Biochemist: The target is a MoaD/ThiS family protein from Allomuricauda, with this sequence: MYQTICSGAFHLTAQKQIKKEQMKVTIKYFGLVAEAADKYEEVLELNGALIASELKAQCLNGLSIADKDSVQIAVNQNLDDTTTIKDGDEVALLPPFAGG

The starting design is an antibody Fv: VH: EVQLVESGGGLVQPGGSLRLSCAASGFTFSDYLMHWVRQAPGKGLEWVASIVIMIDVKSYADSVKGRFTISADTSKNTAYLQMNSLRAEDTAVYYCARANIPLIPGVPLEPPGTYWGQGTLVTVSS VL: DIQMTQSPSSLSASVGDRVTITCRASQSIYNNLAWYQQKPGKAPKLLIYSASTLQSGVPSRFSGSRSGTDFTLTISSLQPEDFATYYCQQQNIATGGTFGQGTKVEIK

The two are predicted to dock like this:
């Protein structure tokens, strides 16, 4: 007699609660950074906006790297650490080059 | 044996264009960072541009931004420097160079070290 | 944007002398500095990278050091084959690889 209305409302509420802001970003690690991270690549799921410098700090957190400020970040081939990170971005963490 | 061979230099009028090539052999081309460095007659070394080949990340000296483009073709193991809107102060010997250490951990046993080509002369003159 | 101020622009020294060449960076570059030797008509040769790490095959009389933004190349006992021009280079990918102006070392 009353069963149908309650079921429909609960399904809609559950679907709305699954809806959230989520982005996936591919991180590539190079040289000494890759050695410290013990990985070449990973996909991070991020909740909310950040700029490239904040993402760099998050990725380097806890790594045994003596000079984290010398690590450079590229976002979609652009060496701009102020750009806003977007869903599907490709990020590279690059050490300083040695010589020539 | 690692080799870098520059070509494409020559005489060009101000405002003209040239494309330099750097043919590479003896190492896994895509695993390295490549540079262009120039030296005006009787002057010091000046960095011009760099490329991280694997991910196509490029950087340029302020003196050439907007006029020069660095690129690489991994199918030909060749780096390029496209030079547009040339000026007299661009007159120099242009060297290509490979970075001393590969950017990727676990890179195959390729000879470490800095390698430079022989240079190619670009003269910008009326 | 990073300027490398190298000094002296030239020097004369005798075989066996201790030679010191300096570079100052206009801002912190940490240890991201290389030293090169160039002889007339030749491409540059890497001596030191990461401020103080000796490149393989380079004689041990060459050494590099850092104090803040000041970097030093030292040749402990100058040899006849060390007649050359020496350059420092900062090695940050984002800011390129700016060179110092060079130091010509002449042997008396």
């Amino acid at each position: 007699m009353y069963q149908t209305i309650c079921s429909g409302a609960f399904h809609l509420t559950a679907q709305k609660q699954i809806k959230k802001e989520q982005m996936k970003v591919t991180i590539k690690y190079f040289g000494l950074v890759a050695e410290a991270a013990d990985k070449y690549e990973e996909v991070l799921e991020l909740n909310g906006a950040l700029i490239a410098s904040e993402l760099k700090a998050q990725c380097l957190n806890g790594l045994s790297i003596a000079d984290k400020d010398s690590v450079q970040i590229a976002v979609n081939q652009n060496l701009d650490d102020t750009t806003t990170i977007k869903d599907g971005d490709e990020v590279a963490l690059l050490p300083p080059f040695a010589g020539g | 044996e690692v080799q870098l061979v520059e070509s494409g230099g020559g005489l060009v009028q101000p405002g003209g264009s040239l494309r330099l090539s750097c043919a590479a052999s003896g190492f896994t081309f895509s695993d390295y960072l490549m540079h262009w460095v120039r030296q005006a007659p009787g002057k010091g070394l000046e960095w011009v541009a760099s490329i991280v080949i694997m991910i196509d990340v490029k950087s340029y000296a302020d003196s050439v931004k907007g006029r020069f483009t660095i690129s690489a073709d991994t199918s030909k193991n060749t780096a390029y420097l496209q030079m547009n809107s040339l000026r007299a102060e661009d007159t120099a010997v242009y060297y290509c160079a490979r970075a001393n250490i590969p950017l990727i951990p676990g890179v195959p046993l390729e000879p470490p070290g800095t390698y430079w080509g022989q240079g190619t002369l670009v003269t910008v003159s009326s | 944007d990073i300027q490398m101020t190298q000094s002296p622009s030239s020097l004369s020294a005798s075989v066996g002398d201790r030679v010191t060449i300096t570079c100052r960076a206009s801002q912190s570059i940490y240890n991201n500095l290389a030293w090169y030797q160039q002889k007339p008509g030749k491409a540059p040769k890497l001596l030191i990278y990461s401020a103080s790490t000796l490149q393989s095959g380079v004689p041990s009389r060459f050494s590099g050091s850092r104090s803040g933004t000041d970097f030093t190349l030292t040749i402990s006992s100058l040899q006849p084959e060390d007649f050359a021009t020496y350059y420092c280079q900062q090695q940050n990918i984002a800011t390129g690889g700016t060179f110092g102006q060079g130091t010509k070392v002449e042997i008396k």

How does it sit on the target?

Structural biologist: All the structures and binding outcomes here are computed rather than measured. I mark binder residues HC or LC for heavy or light chain, numbered sequentially along each chain; unmarked residues are the target's.

The target's C-terminal tail lies between the chains. HC Leu33, HC His35, LC Gln91 and LC Ile93 surround its Phe97, and HC Thr114 meets the terminal Gly100. Elsewhere, CDR-H2 rests on Phe30, Ala74, Gln77 and Leu79, while CDR-H3 reaches across Phe30 and Gly31 to Ala34 and Tyr40. The light chain also touches Asp67, Gln72 and Pro96.

Biochemist: What happens with HC V52G and LC A94G together?

Structural biologist: That mutant is a poorer predicted binder than the start. HC Val52 has no consistent target contact, while LC Ala94 rests against Gln72. The mutant cannot be placed reliably, so its contacts are unknown. Two glycines may loosen the loops, but I can't separate their effects.

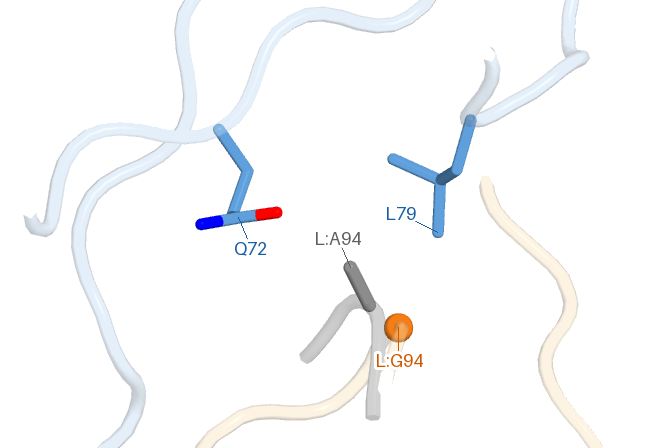
LC A94G overlaid on the earlier pose near Gln72 and Leu79, with the old side chain gray, the new residue orange and target residues blue. Here and below, any dashes link polar atoms that lie close in one sampled model; the description keeps to bonds found in a majority of the models.

Biochemist: And HC I101Y, in CDR-H3?

Structural biologist: Predicted binding is about the same, so the start remains our working design. Isoleucine only grazes Ala98, and the larger tyrosine only grazes Phe97 and Ala98. A backbone hydrogen bond appears from LC Ala94 to Gln72, while one from HC Pro105 to Tyr40 disappears.

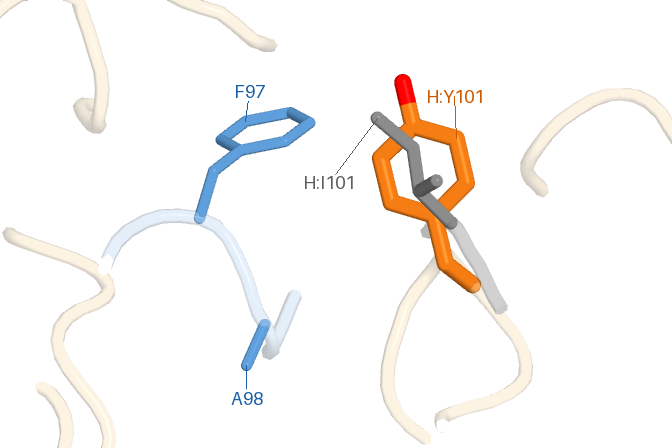
HC I101Y with target Phe97 and Ala98.

Biochemist: What about HC V52I with HC I55G?

Structural biologist: The pair makes a poorer predicted binder, with no dependable pose. HC Ile55 ordinarily lies against Phe30, and glycine has no side chain to cover that ring. This could explain the decline, although enlarging HC Val52 might also disturb CDR-H2.

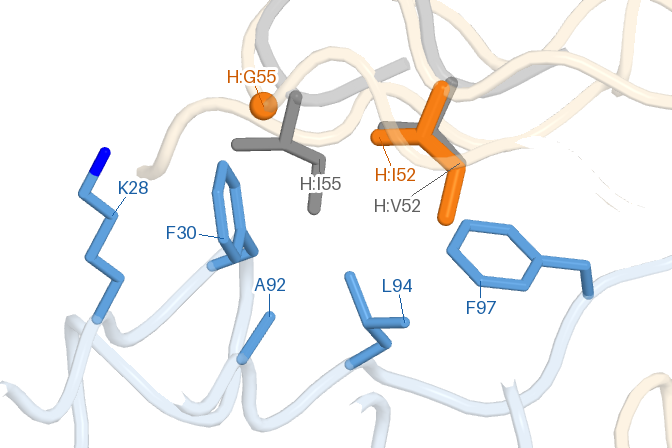
HC V52I and HC I55G with target residues including Phe30, Leu94 and Phe97.

Biochemist: How do two arginines fare, HC A97R and LC A34R?

Structural biologist: This is neither a better nor a poorer predicted binder, and it isn't kept. Neither alanine has a steady target contact, whereas both arginines hydrogen-bond to the Gly100 backbone. But the pose shifts: HC Met54 gains Phe30, for example, while HC Val57 loses Ala74 and LC Gln91 loses its packing against Phe97. The gains and losses may cancel.

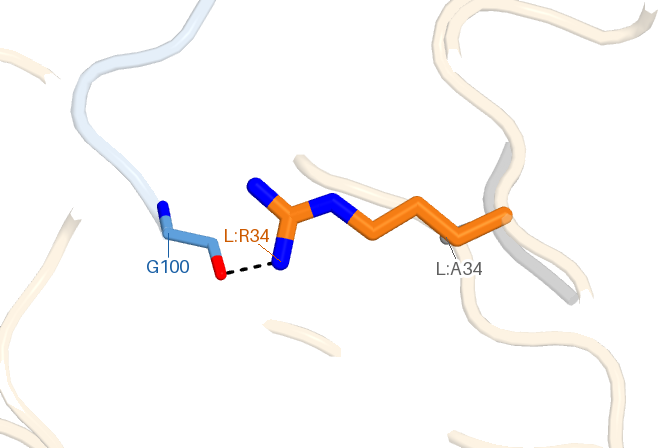
LC A34R beside target Gly100, with the old binder overlaid on the new pose.

Biochemist: What does HC P105I do?

Structural biologist: It gives a far poorer predicted binder. The proline sits against Ala34 and Tyr40, with its backbone hydrogen-bonded to Tyr40, and the mutant has no trustworthy placement. Isoleucine is also hydrophobic, so I suspect the loop depends on proline's shape and backbone restraint.

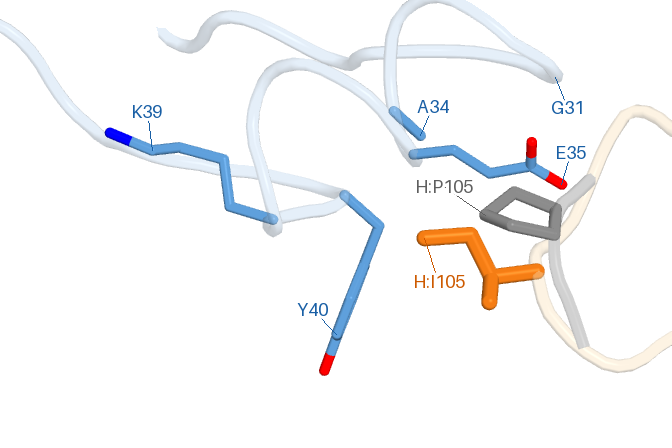
HC P105I with target residues including Ala34, Glu35 and Tyr40.

Biochemist: And HC V57Y, in CDR-H2?

Structural biologist: The result is a poorer predicted binder. Valine fits against Ala74 and Leu79, a nonpolar patch suited to a compact side chain. Tyrosine may be too bulky there, though its pose is too uncertain to show a clash.

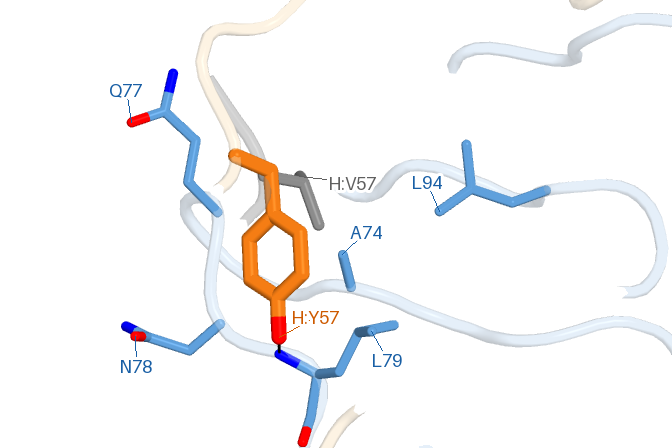
HC V57Y with target residues including Ala74, Gln77 and Leu79.

Biochemist: What about its neighbour, HC D56Q?

Structural biologist: This mutant is a better predicted binder and becomes the working design. Aspartate rests on Gln77, while glutamine hardly reaches it, so the local contact doesn't explain the gain. Elsewhere, HC Leu103 meets Phe97, HC Trp116 meets Gly100, and LC Tyr36 hydrogen-bonds to the Gly99 backbone. The HC Pro105 bond to Tyr40 and LC Ala94 packing against Gln72 are lost. Closer engagement of the tail may outweigh those losses.

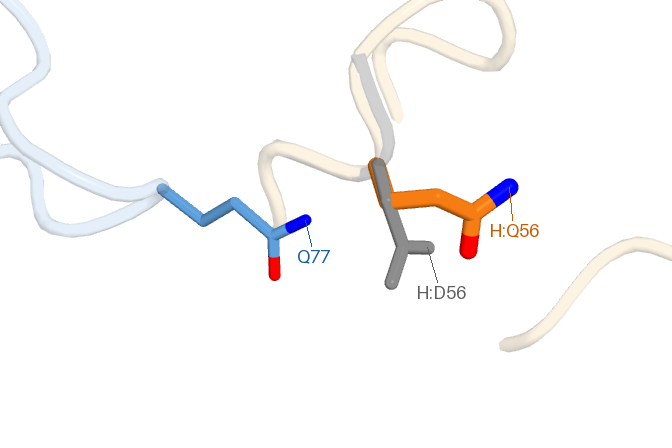
HC D56Q beside target Gln77.

Biochemist: On that background, what comes of HC R98N and HC A99V?

Structural biologist: They produce a far poorer predicted binder. In the working design, HC Arg98 makes a backbone-to-backbone hydrogen bond with Gly100, and HC Ala99 brushes the tail from Phe97 to Gly100. No convincing pose emerges afterwards. Valine might crowd the tail, or losing arginine might reshape the base of CDR-H3.

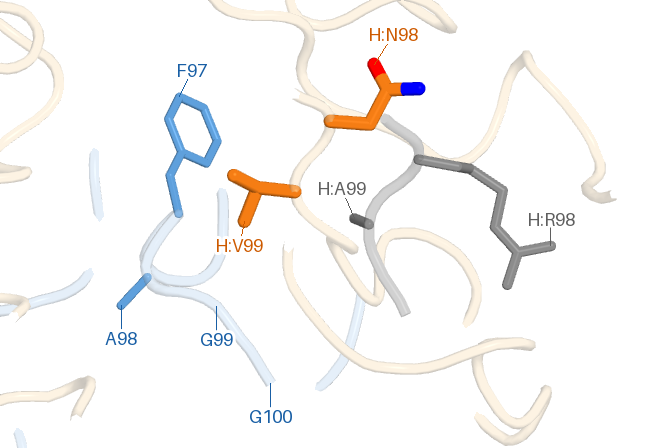
HC R98N and HC A99V with target Phe97 through Gly100.

Biochemist: How about LC I93V, in CDR-L3?

Structural biologist: Removing that one carbon leaves a poorer predicted binder. Valine still touches Leu79 and Phe97, as isoleucine does, but HC Val52 loses the contact it now has with Leu94, and LC Tyr36 loses its bond to Gly99. The smaller side chain may fill the space less completely and let the interface slip.

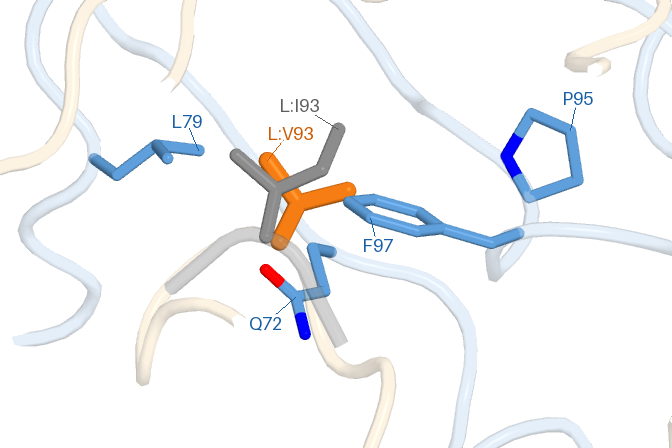
LC I93V with target Gln72, Leu79, Pro95 and Phe97.

Biochemist: And HC I55F combined with LC Y30W?

Structural biologist: That is a far poorer predicted binder, and its placement is unresolved. In the working design, HC Ile55 contacts Phe30 and Leu94 and bonds through its backbone to Gln77. LC Tyr30 lies against Asp67 and Asp69, hydrogen-bonding to the latter. Both substitutions add bulk, and tryptophan also removes a hydroxyl; either substitution could be responsible.

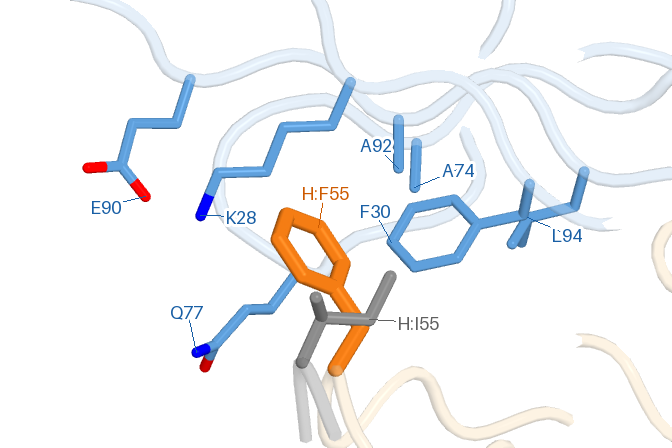
HC I55F with target residues including Phe30, Gln77 and Leu94.

Biochemist: What happens with HC P102D and LC Q91E?

Structural biologist: Together they make a far better predicted binder, and both join the working design. HC Pro102 has no stable contact, but aspartate settles against Gly31 and Pro95 and hydrogen-bonds to the Leu32 backbone. A carboxylate is a good partner for backbone NH groups near the start of a helix, which may compensate for the like charge of nearby Glu35.

LC Glu91 keeps glutamine's packing against Phe97 and a bond to its backbone, gives up Ala98, and bonds to the Gly99 backbone. Farther away, HC Lys58 forms main-chain hydrogen bonds with Gln77 and Leu79, and HC His35 gains Phe97. Some contacts go, including the LC Tyr30 bond to Asp69. This mutant alone can't divide the credit.

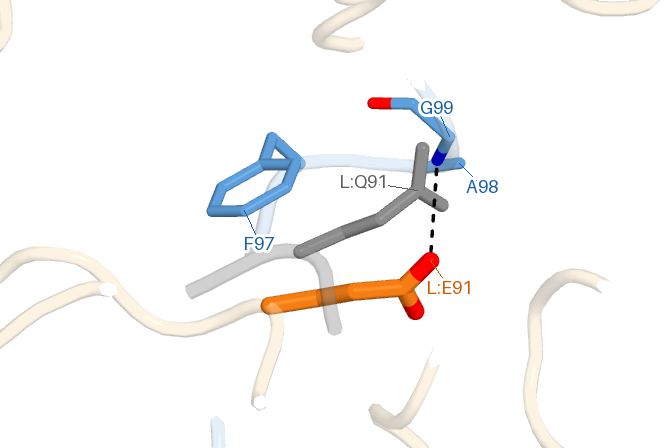
LC Q91E with target Phe97, Ala98 and Gly99.

Biochemist: What about HC I101T with LC Y30R?

Structural biologist: The mutant is a far poorer predicted binder. LC Arg30 keeps tyrosine's contact with Asp67 and adds a salt bridge. However, HC Ile101 now lies against Phe97, which threonine scarcely reaches. HC His35 and HC Ala99 also lose Phe97, and HC Asp102 loses Gly31. My inference is that a salt bridge cannot repay the lost packing around that ring, though neither substitution is isolated.

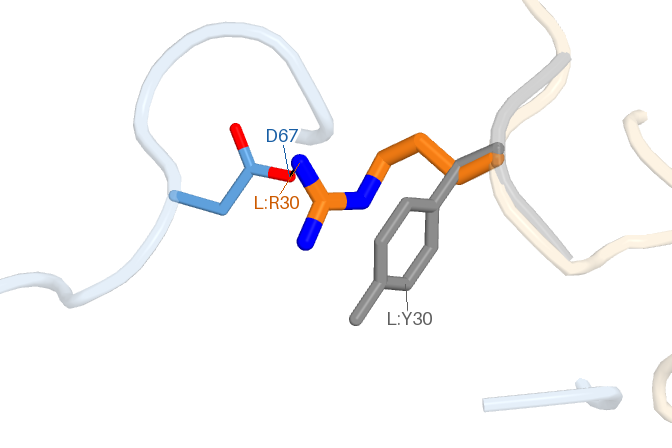
LC Y30R beside target Asp67, with the old binder overlaid on the new pose.

Biochemist: And HC D102L by itself?

Structural biologist: With leucine, the design is a far poorer predicted binder. It merely skims Gly31, without aspartate's Pro95 contact or bond to Leu32. The HC Lys58 backbone bonds and the HC Ser59 contact with Leu79 vanish too, although LC Tyr49 gains Ala98. This isolates the aspartate as important here, probably because leucine's side chain cannot accept a hydrogen bond.

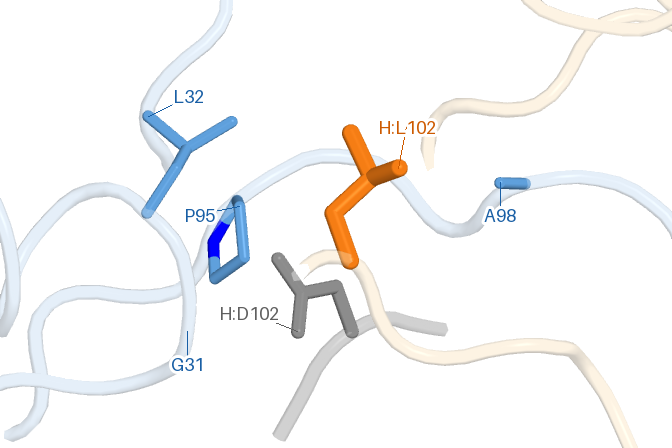
HC D102L with target Gly31, Leu32, Pro95 and Ala98.

Biochemist: How does HC I104Q compare?

Structural biologist: It is about as good a predicted binder, and the working design keeps isoleucine. Both residues make only glancing contact with Gly31, and HC Pro105 loses its packing there. The position seems peripheral enough to tolerate a polar side chain.

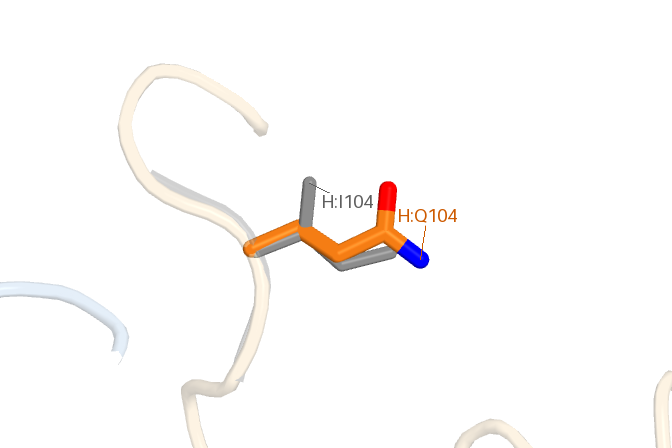
HC I104Q, with no target residue near enough to draw.

Biochemist: What do LC I93L and LC A94S do?

Structural biologist: They yield a better predicted binder, and both are carried forward. Leucine preserves isoleucine's contacts with Leu79 and Phe97, and both positions keep their backbone bonds to Gln72. Serine loses alanine's packing against Gln72 and Leu79, and HC Ile55 loses Leu94. Those contacts don't explain the improvement.

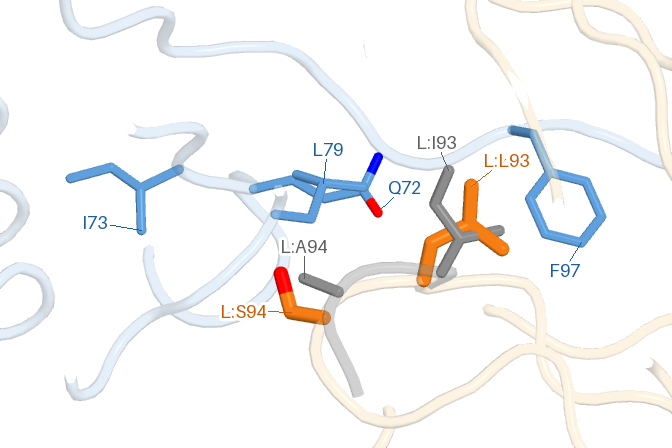
LC I93L and LC A94S with target Gln72, Ile73, Leu79 and Phe97.

Biochemist: And HC S59Y with LC L93F?

Structural biologist: This pair gives a far poorer predicted binder and is dropped. HC Ser59 and LC Leu93 both touch Leu79, and the leucine also meets Phe97. Two aromatic rings may overfill that shared space, but there is no reliable pose to confirm it.

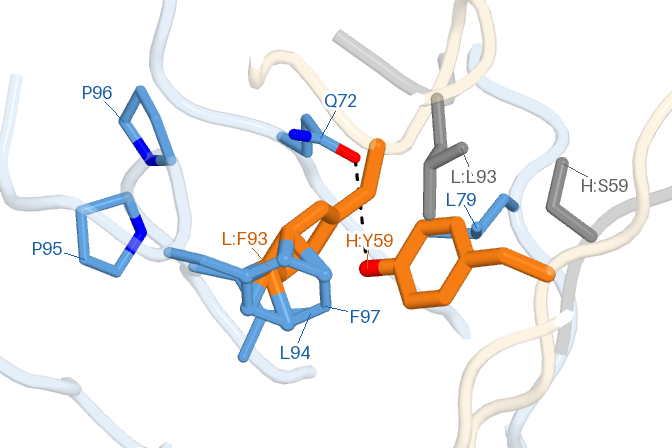
HC S59Y and LC L93F with target residues including Gln72, Leu79 and Phe97.

Biochemist: Which design comes out best overall?

Structural biologist: The one carrying HC D56Q, HC P102D, LC Q91E, LC I93L and LC A94S. It is a far better predicted binder than the start, with a confidently modelled interface.

Its sequence is: VH: EVQLVESGGGLVQPGGSLRLSCAASGFTFSDYLMHWVRQAPGKGLEWVASIVIMIQVKSYADSVKGRFTISADTSKNTAYLQMNSLRAEDTAVYYCARANIDLIPGVPLEPPGTYWGQGTLVTVSS VL: DIQMTQSPSSLSASVGDRVTITCRASQSIYNNLAWYQQKPGKAPKLLIYSASTLQSGVPSRFSGSRSGTDFTLTISSLQPEDFATYYCQQENLSTGGTFGQGTKVEIK

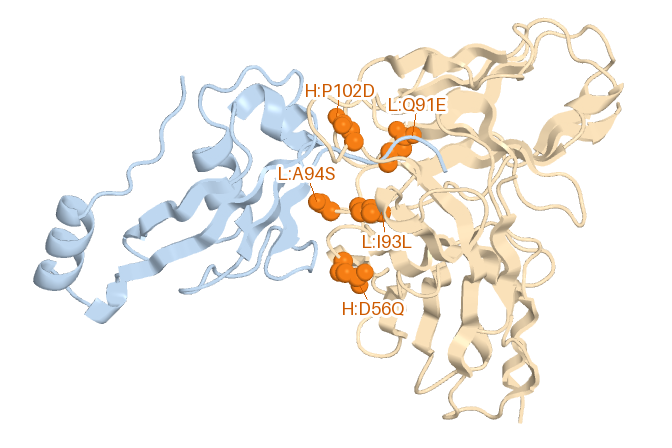
The final complex, with the target pale blue, the binder pale orange and side chains that differ from the start as orange spheres.

Biochemist: So what does this target want from a binder?

Structural biologist: The predictions favor a snug enclosure for Phe97, lined by HC Leu33, HC His35, HC Ala99, HC Ile101 and LC Leu93. They also favor hydrogen bonds to the target's backbone. LC Glu91, HC Asn100 and the framework residues HC Trp116 and LC Tyr36 hold the tail, while HC Lys58 pairs with Gln77 and Leu79. At HC position 102, a short acceptor such as aspartate suits the Leu32 backbone, despite nearby Glu35.

On the nonpolar surfaces, they favor closely fitted side chains: HC Ile55 against Phe30, HC Val57 against Ala74 and Leu79, HC Pro105 against Ala34 and Tyr40, and leucine or isoleucine over valine at LC position 93. They disfavor added aromatic bulk around Leu79 and replacing that proline with isoleucine. Paired substitutions also suggest avoiding new glycines in the contact loops, changes to HC Arg98 and HC Ala99, and any salt bridge that comes at the cost of packing around Phe97.